Q: Which surface of the bacterial flagellar assembly factor FliW does this nanobody cover? Here are the two chains, each numbered sequentially.
Target, FliW: MNTATVKNIAPSTGFDTTRFGRLEVTEDRVISFVQGMPGFERLKRFILIDHDQEGVFKWLQAVDDPAVAFLLTDPTSFKPGYTVPIRKGEIEGLGAENADSLITLVMVCVSQGAKQLSLNLKGPVVFNADNMRAVQCVIDRDDYPSNFPVKI
Starting nanobody: QVQLQESGGGLVQAGGSLRLSCAASGGITSRNVMGWFRQAPGKEREFVAASDESRGIKYYADSVRGRFTISRDNAKNTVYLEMNSLKPEDTAVYYCAAARKPSSLLRGSEAWDFWGQGTQVTVSS

Backbone model:
Amino acid sequence: MNTATVKNIAPSTGFDTTRFGRLEVTEDRVISFVQGMPGFERLKRFILIDHDQEGVFKWLQAVDDPAVAFLLTDPTSFKPGYTVPIRKGEIEGLGAENADSLITLVMVCVSQGAKQLSLNLKGPVVFNADNMRAVQCVIDRDDYPSNFPVKI
Amino acid sequence: QVQLQESGGGLVQAGGSLRLSCAASGGITSRNVMGWFRQAPGKEREFVAASDESRGIKYYADSVRGRFTISRDNAKNTVYLEMNSLKPEDTAVYYCAAARKPSSLLRGSEAWDFWGQGTQVTVSS
């Protein structure tokens, strides 16, 4: 039975992924990178998908490339007190007045055999959840390693 | 106690359409993920579709891409599967399922906490 419903067809984006099959997401969930990430400059539209039921790990899946996704996590789960020394220009580029409303995730590198994880604390991904803009920062300080080891 | 009750199954000719419904009760809310699996005779249970309302994401198996649509009515606490362009290969028992938390692992049956009893869909040539 082909019954028309009152619910309009909400603006949505459909796309394929190699890991998750076909996805359809509402447009307000699409994350726009202000500048493309190094090595992936043409990919600016992404979505977040929880990896595990506890939400510890998340996939940042490219909308425009089925094969590209990055594994992310909240760095404070593994290094309490982690903060991003975000610059005023980066805050303004994200469309925020200050850092208080921003959310930080970091990329996770999984070693062969899955016995070791490391976090890229040097290159956090910072999100403005109010407008879904994101940027990958680069922190040029010795106490922000790109391969911070974590225990699982 | 969580209960999932499927309805809307039946016999339909190839090319036809059906709409399955699954009414949820006992603590299922819009924060839970709901979805559909199916099991054809002689085959393992396979993922069909899922709706994660809190994240605004719908997931579809490649085999149903473009033919099936999952939707949800939060006021009725009901999830639907609209099945169009049905093929004999779609013949199966269809199971409604719910998960407490969202996860990309939802394509596997082990990620789902609650299951309905199933409804038969038969597509004749």
């Amino acid at each position: 039975m082909n019954t028309a419903t009152v619910k309009n067809i909400a603006p949505s984006t459909g796309f394929d992924t190699t890991r998750f099959g076909r996805l359809e997401v509402t447009e307000d969930r699409v994350i726009s990178f202000v500048q493309g990430m190094p090595g992936f400059e043409r990919l600016k539209r992404f979505i977040l998908i929880d990896h595990d039921q506890e939400g510890v790990f998340k996939w940042l899946q490219a909308v425009d490339d089925p094969a590209v996704a990055f594994l992310l996590t909240d760095p404070t789960s593994f290094k309490p007190g982690y903060t991003v020394p975000i610059r005023k220009g980066e805050i303004e580029g994200l469309g925020a007045e200050n850092a208080d409303s921003l959310i930080t995730l970091v990329m996770v590198c999984v070693s062969q055999g899955a016995k070791q994880l490391s976090l890229n604390l040097k290159g956090p991904v910072v999100f403005n959840a109010d407008n879904m803009r994101a940027v990958q920062c680069v922190i040029d300080r010795d106490d922000y390693p790109s391969n911070f080891p974590v225990k699982i | 106690q969580v209960q999932l009750q499927e309805s809307g199954g039946g016999l339909v000719q190839a090319g036809g359409s059906l709409r399955l419904s699954c009414a949820a009760s006992g603590g299922i809310t819009s924060r839970n993920v709901m979805g559909w699996f199916r099991q054809a005779p002689g085959k393992e249970r396979e993922f069909v579709a899922a709706s994660d309302e809190s994240r605004g994401i719908k997931y579809y198996a490649d085999s149903v891409r473009g033919r099936f649509t999952i939707s949800r009515d939060n006021a009725k606490n009901t999830v639907y599967l609209e099945m169009n362009s049905l093929k004999p290969e779609d013949t199966a028992v269809y199971y409604c399922a719910a998960a407490r938390k969202p996860s990309s692992l939802l394509r596997g049956s082990e990620a789902w906490d609650f299951w309905g009893q199933g409804t038969q869909v038969t597509v004749s040539s």

A: It covers a patch built mainly from two strand segments, R22 to T26 and L48 to D50, with the loops F20–G21 and H51 to E54 beside them and R29 on a nearby helix. The patch is mixed: greasy at F20, L23, V25 and I49, acidic at D16, D50, D52 and E54, basic at R22 and R29. In the starting model, binder CDR2 runs along the first strand through backbone hydrogen bonds, while CDR3 covers F20 and the 50–54 stretch. Each change in binding comes from a prediction; nobody has measured it, and the structures are computed too.

Q: Take the starting nanobody as the working design. What does the CDR2 variant S54R/Y59R do?

A: It is far inferior by the score, so the working design stays. S54 gives a backbone hydrogen bond to target R29, and Y59 lies against target L23 and I49. The model no longer places either new residue with confidence. Arginine's charge probably suits the greasy L23–I49 spot poorly, but the pair doesn't show which substitution does the harm.

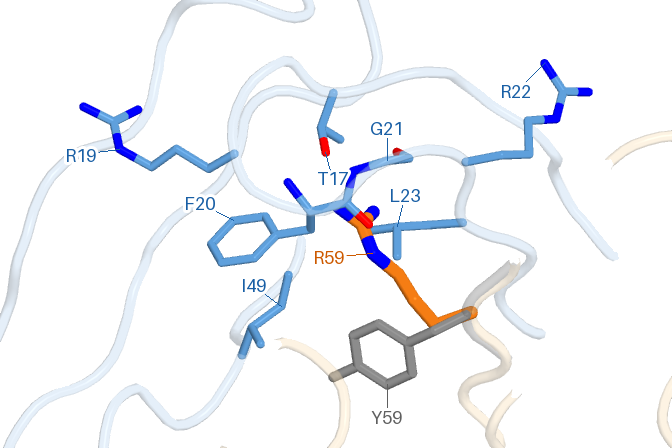
Close-up of Y59R laid onto the earlier design's pose, with the old side chain gray, the new one orange, and target residues including L23 and I49 blue. Here and below, any dashes link polar atoms that lie close in one sampled model; the discussion ignores those that don't recur across predictions.

Q: And Y59K/L105F, which joins CDR2 to CDR3?

A: Far inferior by the score; the working design is unchanged. Y59 again gives up its place on target L23 and I49, and L105, which rests on target H51, becomes a larger aromatic. Neither new contact can be read reliably. Lysine, like arginine, would put a charge beside greasy residues, a likely but unproven part of the loss.

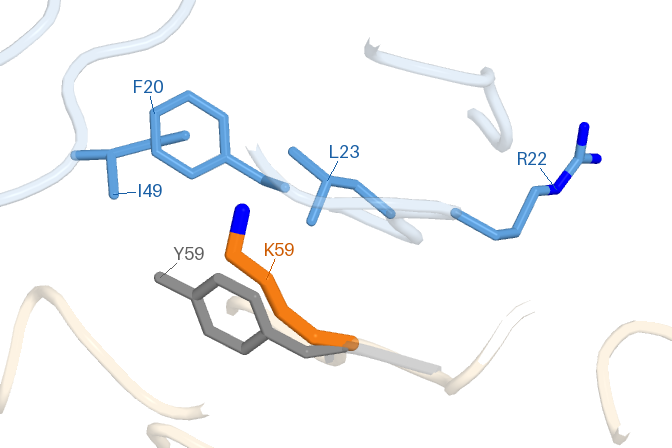
Close-up of Y59K laid onto the earlier design's pose, near target F20, R22, L23 and I49.

Q: What if Y59K comes with G56L instead?

A: This variant is also far inferior by the score, and it is set aside. G56 pairs backbone to backbone with target T26, and the model has no dependable position for L56. Glycine has no side chain, so a bulky leucine may crowd this close strand contact. Y59K could be just as much to blame.

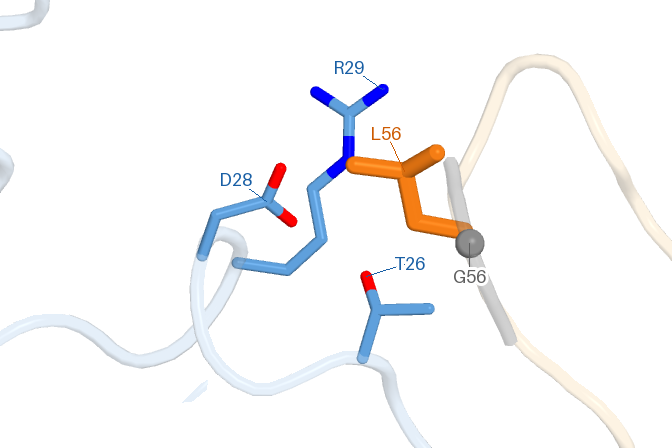
Close-up of G56L laid onto the earlier design's pose, near target T26, D28 and R29.

Q: How does K101N in CDR3 fare on its own?

A: It is far inferior by the score, and the working design remains. K101 lies along target Q53 and forms a salt bridge with target E54. Asparagine is shorter and uncharged, so it cannot keep that salt bridge, which plausibly explains the drop. As the only substitution, it ties the loss to this position.

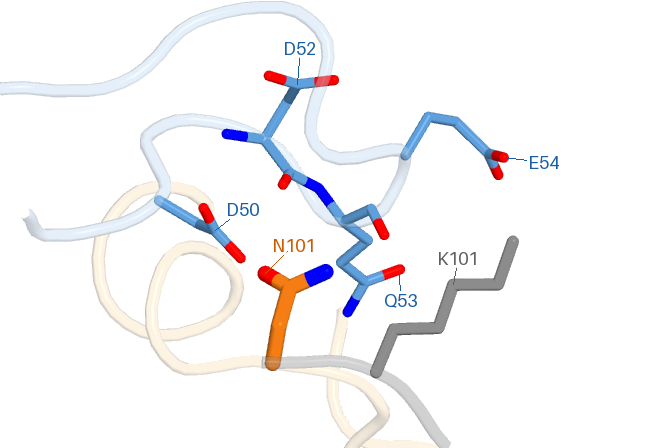
Close-up of K101N laid onto the earlier design's pose, near target D50, D52, Q53 and E54.

Q: What about P102I/L105W, also in CDR3?

A: By the score it is far inferior, so nothing is carried forward. P102 makes only light contact with target D50, D52 and Q53, while L105 sits on target H51. With the variant's interface uncertain, the contacts don't say which substitution matters more. Both new side chains are bulkier, which may strain a closely packed loop.

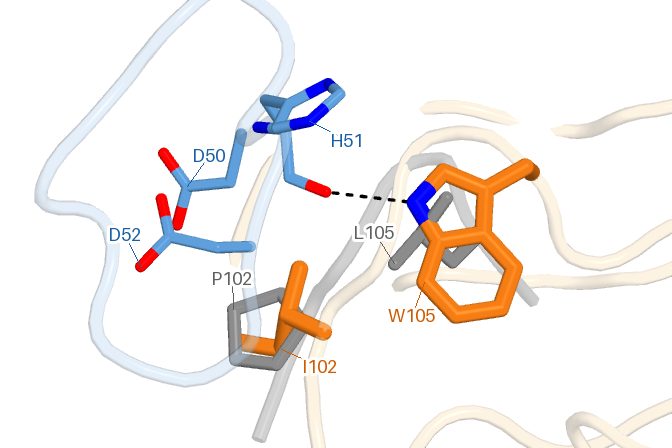
Close-up of P102I and L105W near target D50, H51 and D52.

Q: And Y59E/S104A?

A: Far inferior by the score, with the working design kept. Y59 covers target L23 and I49. S104 touches target F20, pairs through its backbone with D50, and uses its side chain to bond the backbone of D50 and H51. Alanine has no hydroxyl for those side-chain bonds, and glutamate adds charge at the greasy spot. Either could contribute; the pair cannot separate them.

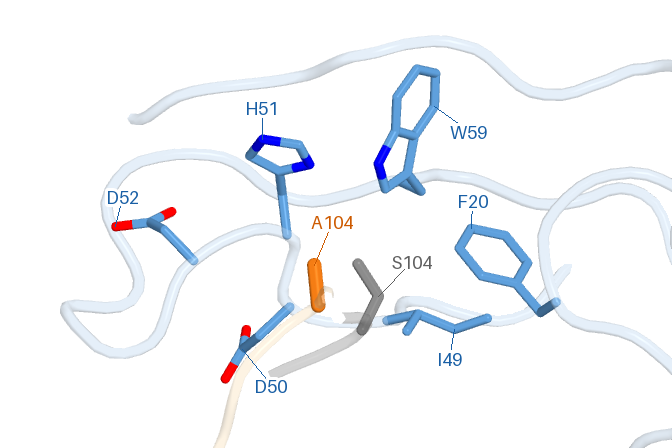
Close-up of S104A laid onto the earlier design's pose, near target F20, I49, D50, H51, D52 and W59.

Q: Next is S103V/R107D, two more CDR3 positions.

A: The variant is far inferior by the score, and the working design stands. S103 bonds the backbone of target H51 and fits against D52 and Q53; R107 bonds the backbone of target F20. Neither replacement has a trustworthy modelled contact. Valine is bulkier than serine and may fit less well, though R107D changes at the same time.

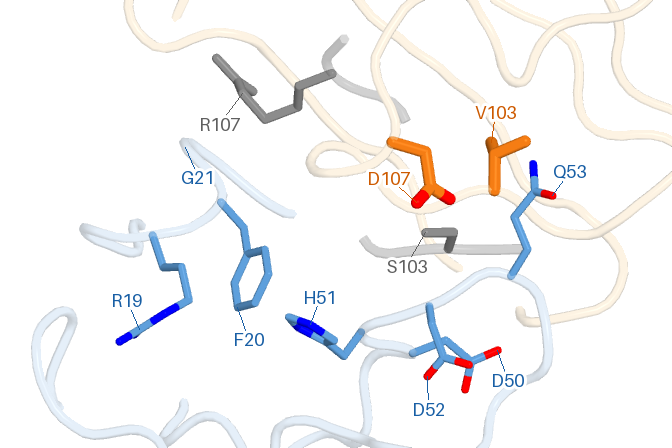
Close-up of S103V and R107D near target residues including F20, H51, D52 and Q53.

Q: What does G56D/R107S give?

A: A far inferior result by the score, so the design doesn't move. G56 holds its backbone pairing with target T26, and R107 its bond to the backbone of F20, until both are replaced and the predicted interface becomes unreliable. Aspartate, like leucine earlier, puts a side chain where glycine has none, a possible source of crowding. R107S remains a second candidate.

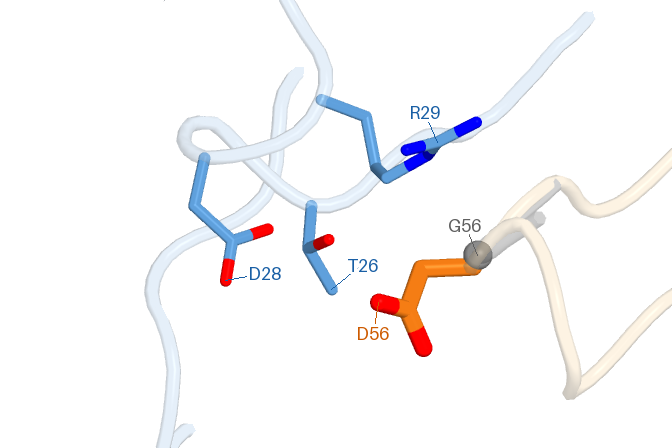
Close-up of G56D near target T26, D28 and R29.

Q: How about S103R/L105E?

A: It is far inferior by the score and is not kept. S103 fits against target D52 and Q53, and L105 against H51. Arginine's positive charge might seem suited to the acidic residues nearby, yet the prediction is poor. Its size may be the problem at S103, but L105E leaves the cause open.

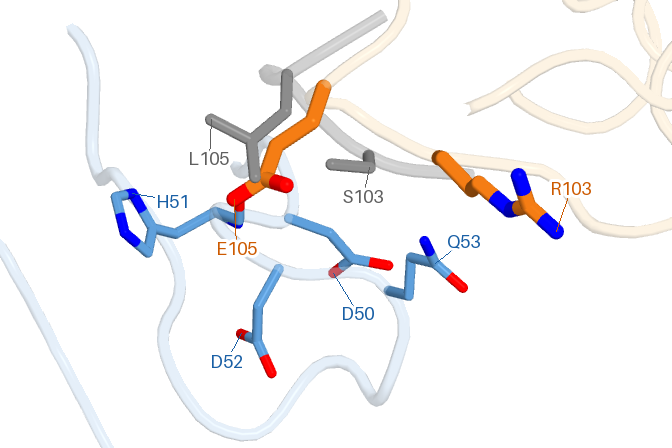
Close-up of S103R and L105E near target D50, H51, D52 and Q53.

Q: And S103H by itself?

A: Inferior by the score, a plain loss rather than a large one, and the working design is retained. The serine's contacts with target H51, D52 and Q53 give way to a histidine the model cannot place securely. Histidine is much larger than serine, which again hints that this spot favors a small side chain. Here the loss belongs to position 103 alone.

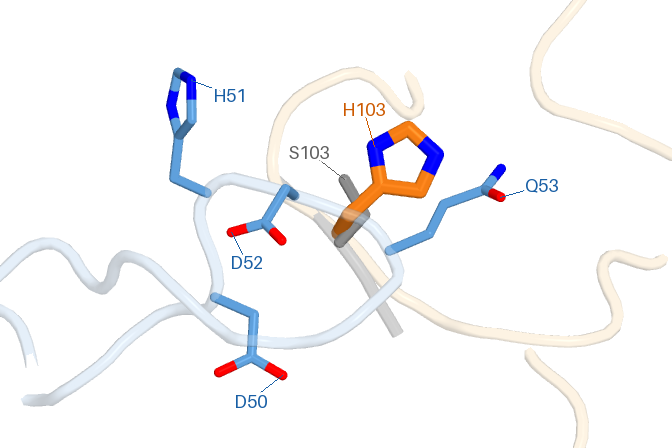
Close-up of S103H near target D50, H51, D52 and Q53.

Q: Back in CDR2, what does E53Y/R55H do?

A: It is superior by the score and becomes the working design. R55 has a backbone hydrogen bond to target R29 and a salt bridge with D50. H55 keeps the backbone bond, loses the salt bridge, and now lies on R29. Swapping arginine for a less strongly charged aromatic may ease matters beside R29. Residue 53 has no steady target contact before or after, and L105 no longer rests on H51. The pair alone doesn't assign the gain.

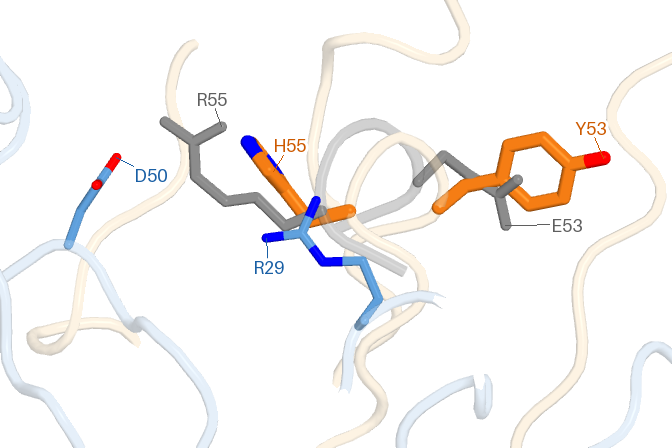
Close-up of E53Y and R55H near target R29 and D50.

Q: On that new working design, what happens with Y59F/S104R?

A: This variant is far inferior by the score, so E53Y/R55H stays as the working design. Y59 now touches target L23, and S104 touches F20 and H51 while bonding to the backbone of D50 and H51. Arginine is much larger than serine and probably fits poorly there. Phenylalanine only removes tyrosine's hydroxyl, but its own effect stays unknown.

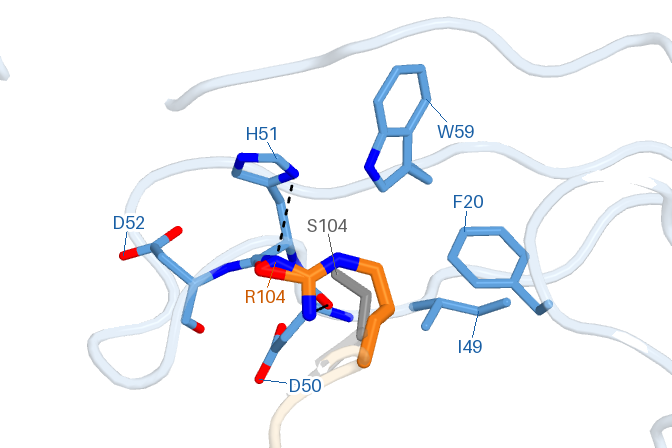
Close-up of S104R near target residues including F20, D50, H51 and W59.

Q: And K101S/P102V?

A: Far inferior by the score; it is dropped. K101 still has its salt bridge with target E54 and its contact with Q53, while P102 only grazes D50, D52 and Q53. Serine, like asparagine before it, has no positive charge to offer E54, a likely reason for the loss. The part played by P102V is unclear.

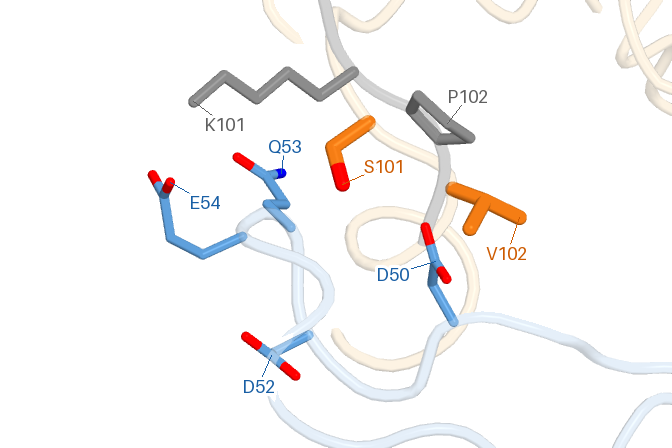
Close-up of K101S and P102V laid onto the earlier design's pose, near target D50, D52, Q53 and E54.

Q: What does N32D/R107L do, pairing CDR1 with CDR3?

A: It is far superior by the score and becomes the working design. R107 both lies on target F20 and bonds its backbone; L107 gives up the bond but keeps the packing. A greasy leucine suits aromatic F20, a reasonable though unproven explanation. Residue 32 has no steady target contact either way, and S104 loses its packing on H51. N32D may still contribute, since the two arrive together.

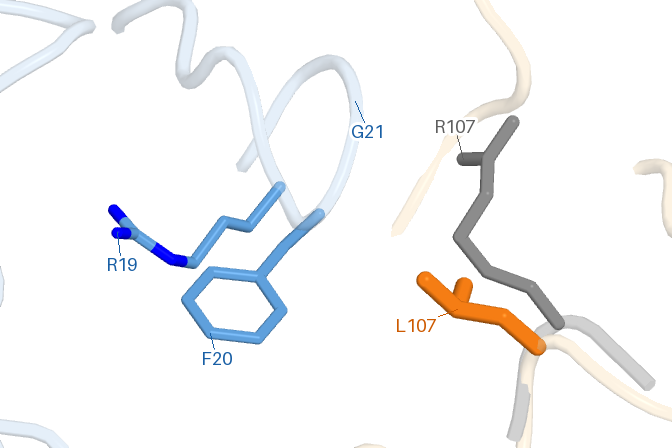
Close-up of R107L near target R19, F20 and G21.

Q: Now P102A/S109P, both in CDR3.

A: By the score it is far inferior, and the working design holds. P102 makes slight contact with the target and S109 no steady contact, so lost contacts explain little. Gaining a proline at 109 and losing one at 102 may both alter the loop's shape, but that is only an inference.

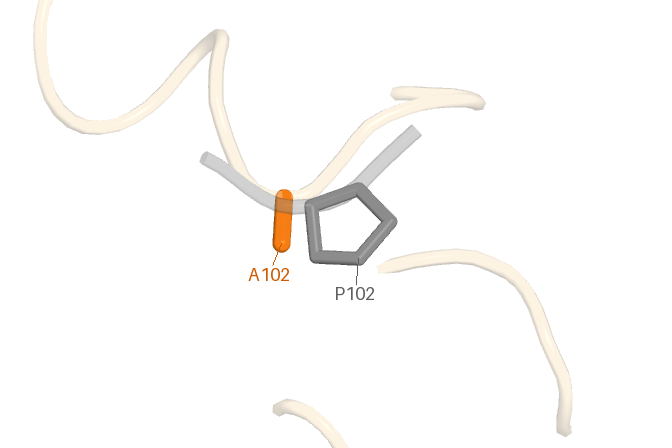
Close-up of P102A laid onto the earlier design's pose, with no target residue close enough to be drawn.

Q: And Y53E in CDR2?

A: It is superior by the score and is carried forward. Neither Y53 nor E53 has a steady target contact, so the contacts don't explain the gain. It does restore the starting residue, which suggests that E53Y was not what helped in the earlier pair and makes R55H the likelier source, though R55H is never tried alone.

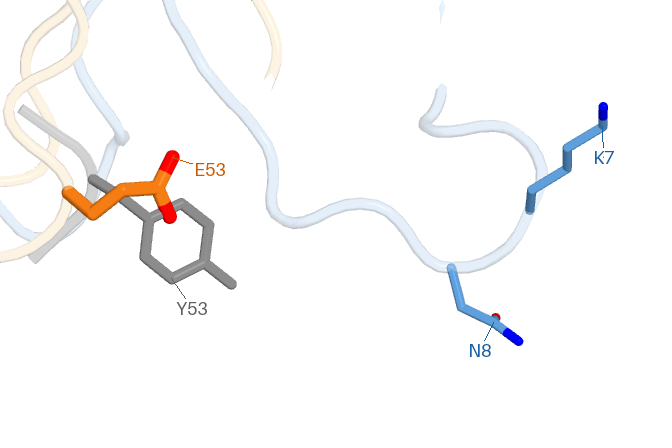
Close-up of Y53E near target K7 and N8.

Q: Which design stands at the end, and how does it differ from the start?

A: The variant with Y53E is the overall best, far superior to the start by the score, with a confidently predicted interface. It differs by N32D, R55H and R107L.
Final nanobody: QVQLQESGGGLVQAGGSLRLSCAASGGITSRDVMGWFRQAPGKEREFVAASDESHGIKYYADSVRGRFTISRDNAKNTVYLEMNSLKPEDTAVYYCAAARKPSSLLLGSEAWDFWGQGTQVTVSS

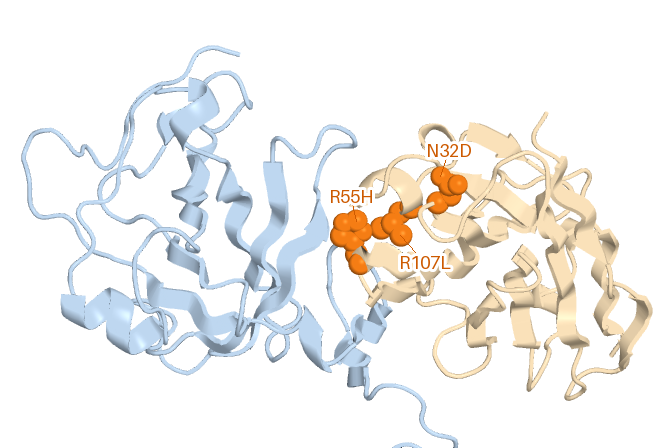
The whole final complex, target pale blue and binder pale orange, with side chains that differ from the start as orange spheres.

Q: So what does this target want from a binder?

A: The predictions favor keeping CDR2 paired with the R22–T26 strand, with glycine at 56; leucine and aspartate there both appear in losing pairs. At 59 they favor tyrosine over L23: arginine, lysine and glutamate all sit in losing variants, and phenylalanine is unresolved.

In CDR3, the clearest need is a lysine at 101 for E54, since K101N loses alone. Position 103 favors small serine; histidine loses alone, and valine and arginine lose in pairs. Serine at 104 also looks worth keeping, though alanine and arginine were tried only alongside changes at 59. Near F20, leucine at 107 appears in a strong gain, while aspartate and serine appear in losses, so a greasy side chain is the better guess. Histidine at 55 looks favorable beside R29, even without the salt bridge to D50.

What to avoid, on these predictions, is charge over L23, bulk at 56 or 103, and loss of the positive charge at 101. Changes at 102 and 105 also appear only in losing variants, but always with a partner, so their own effects remain open.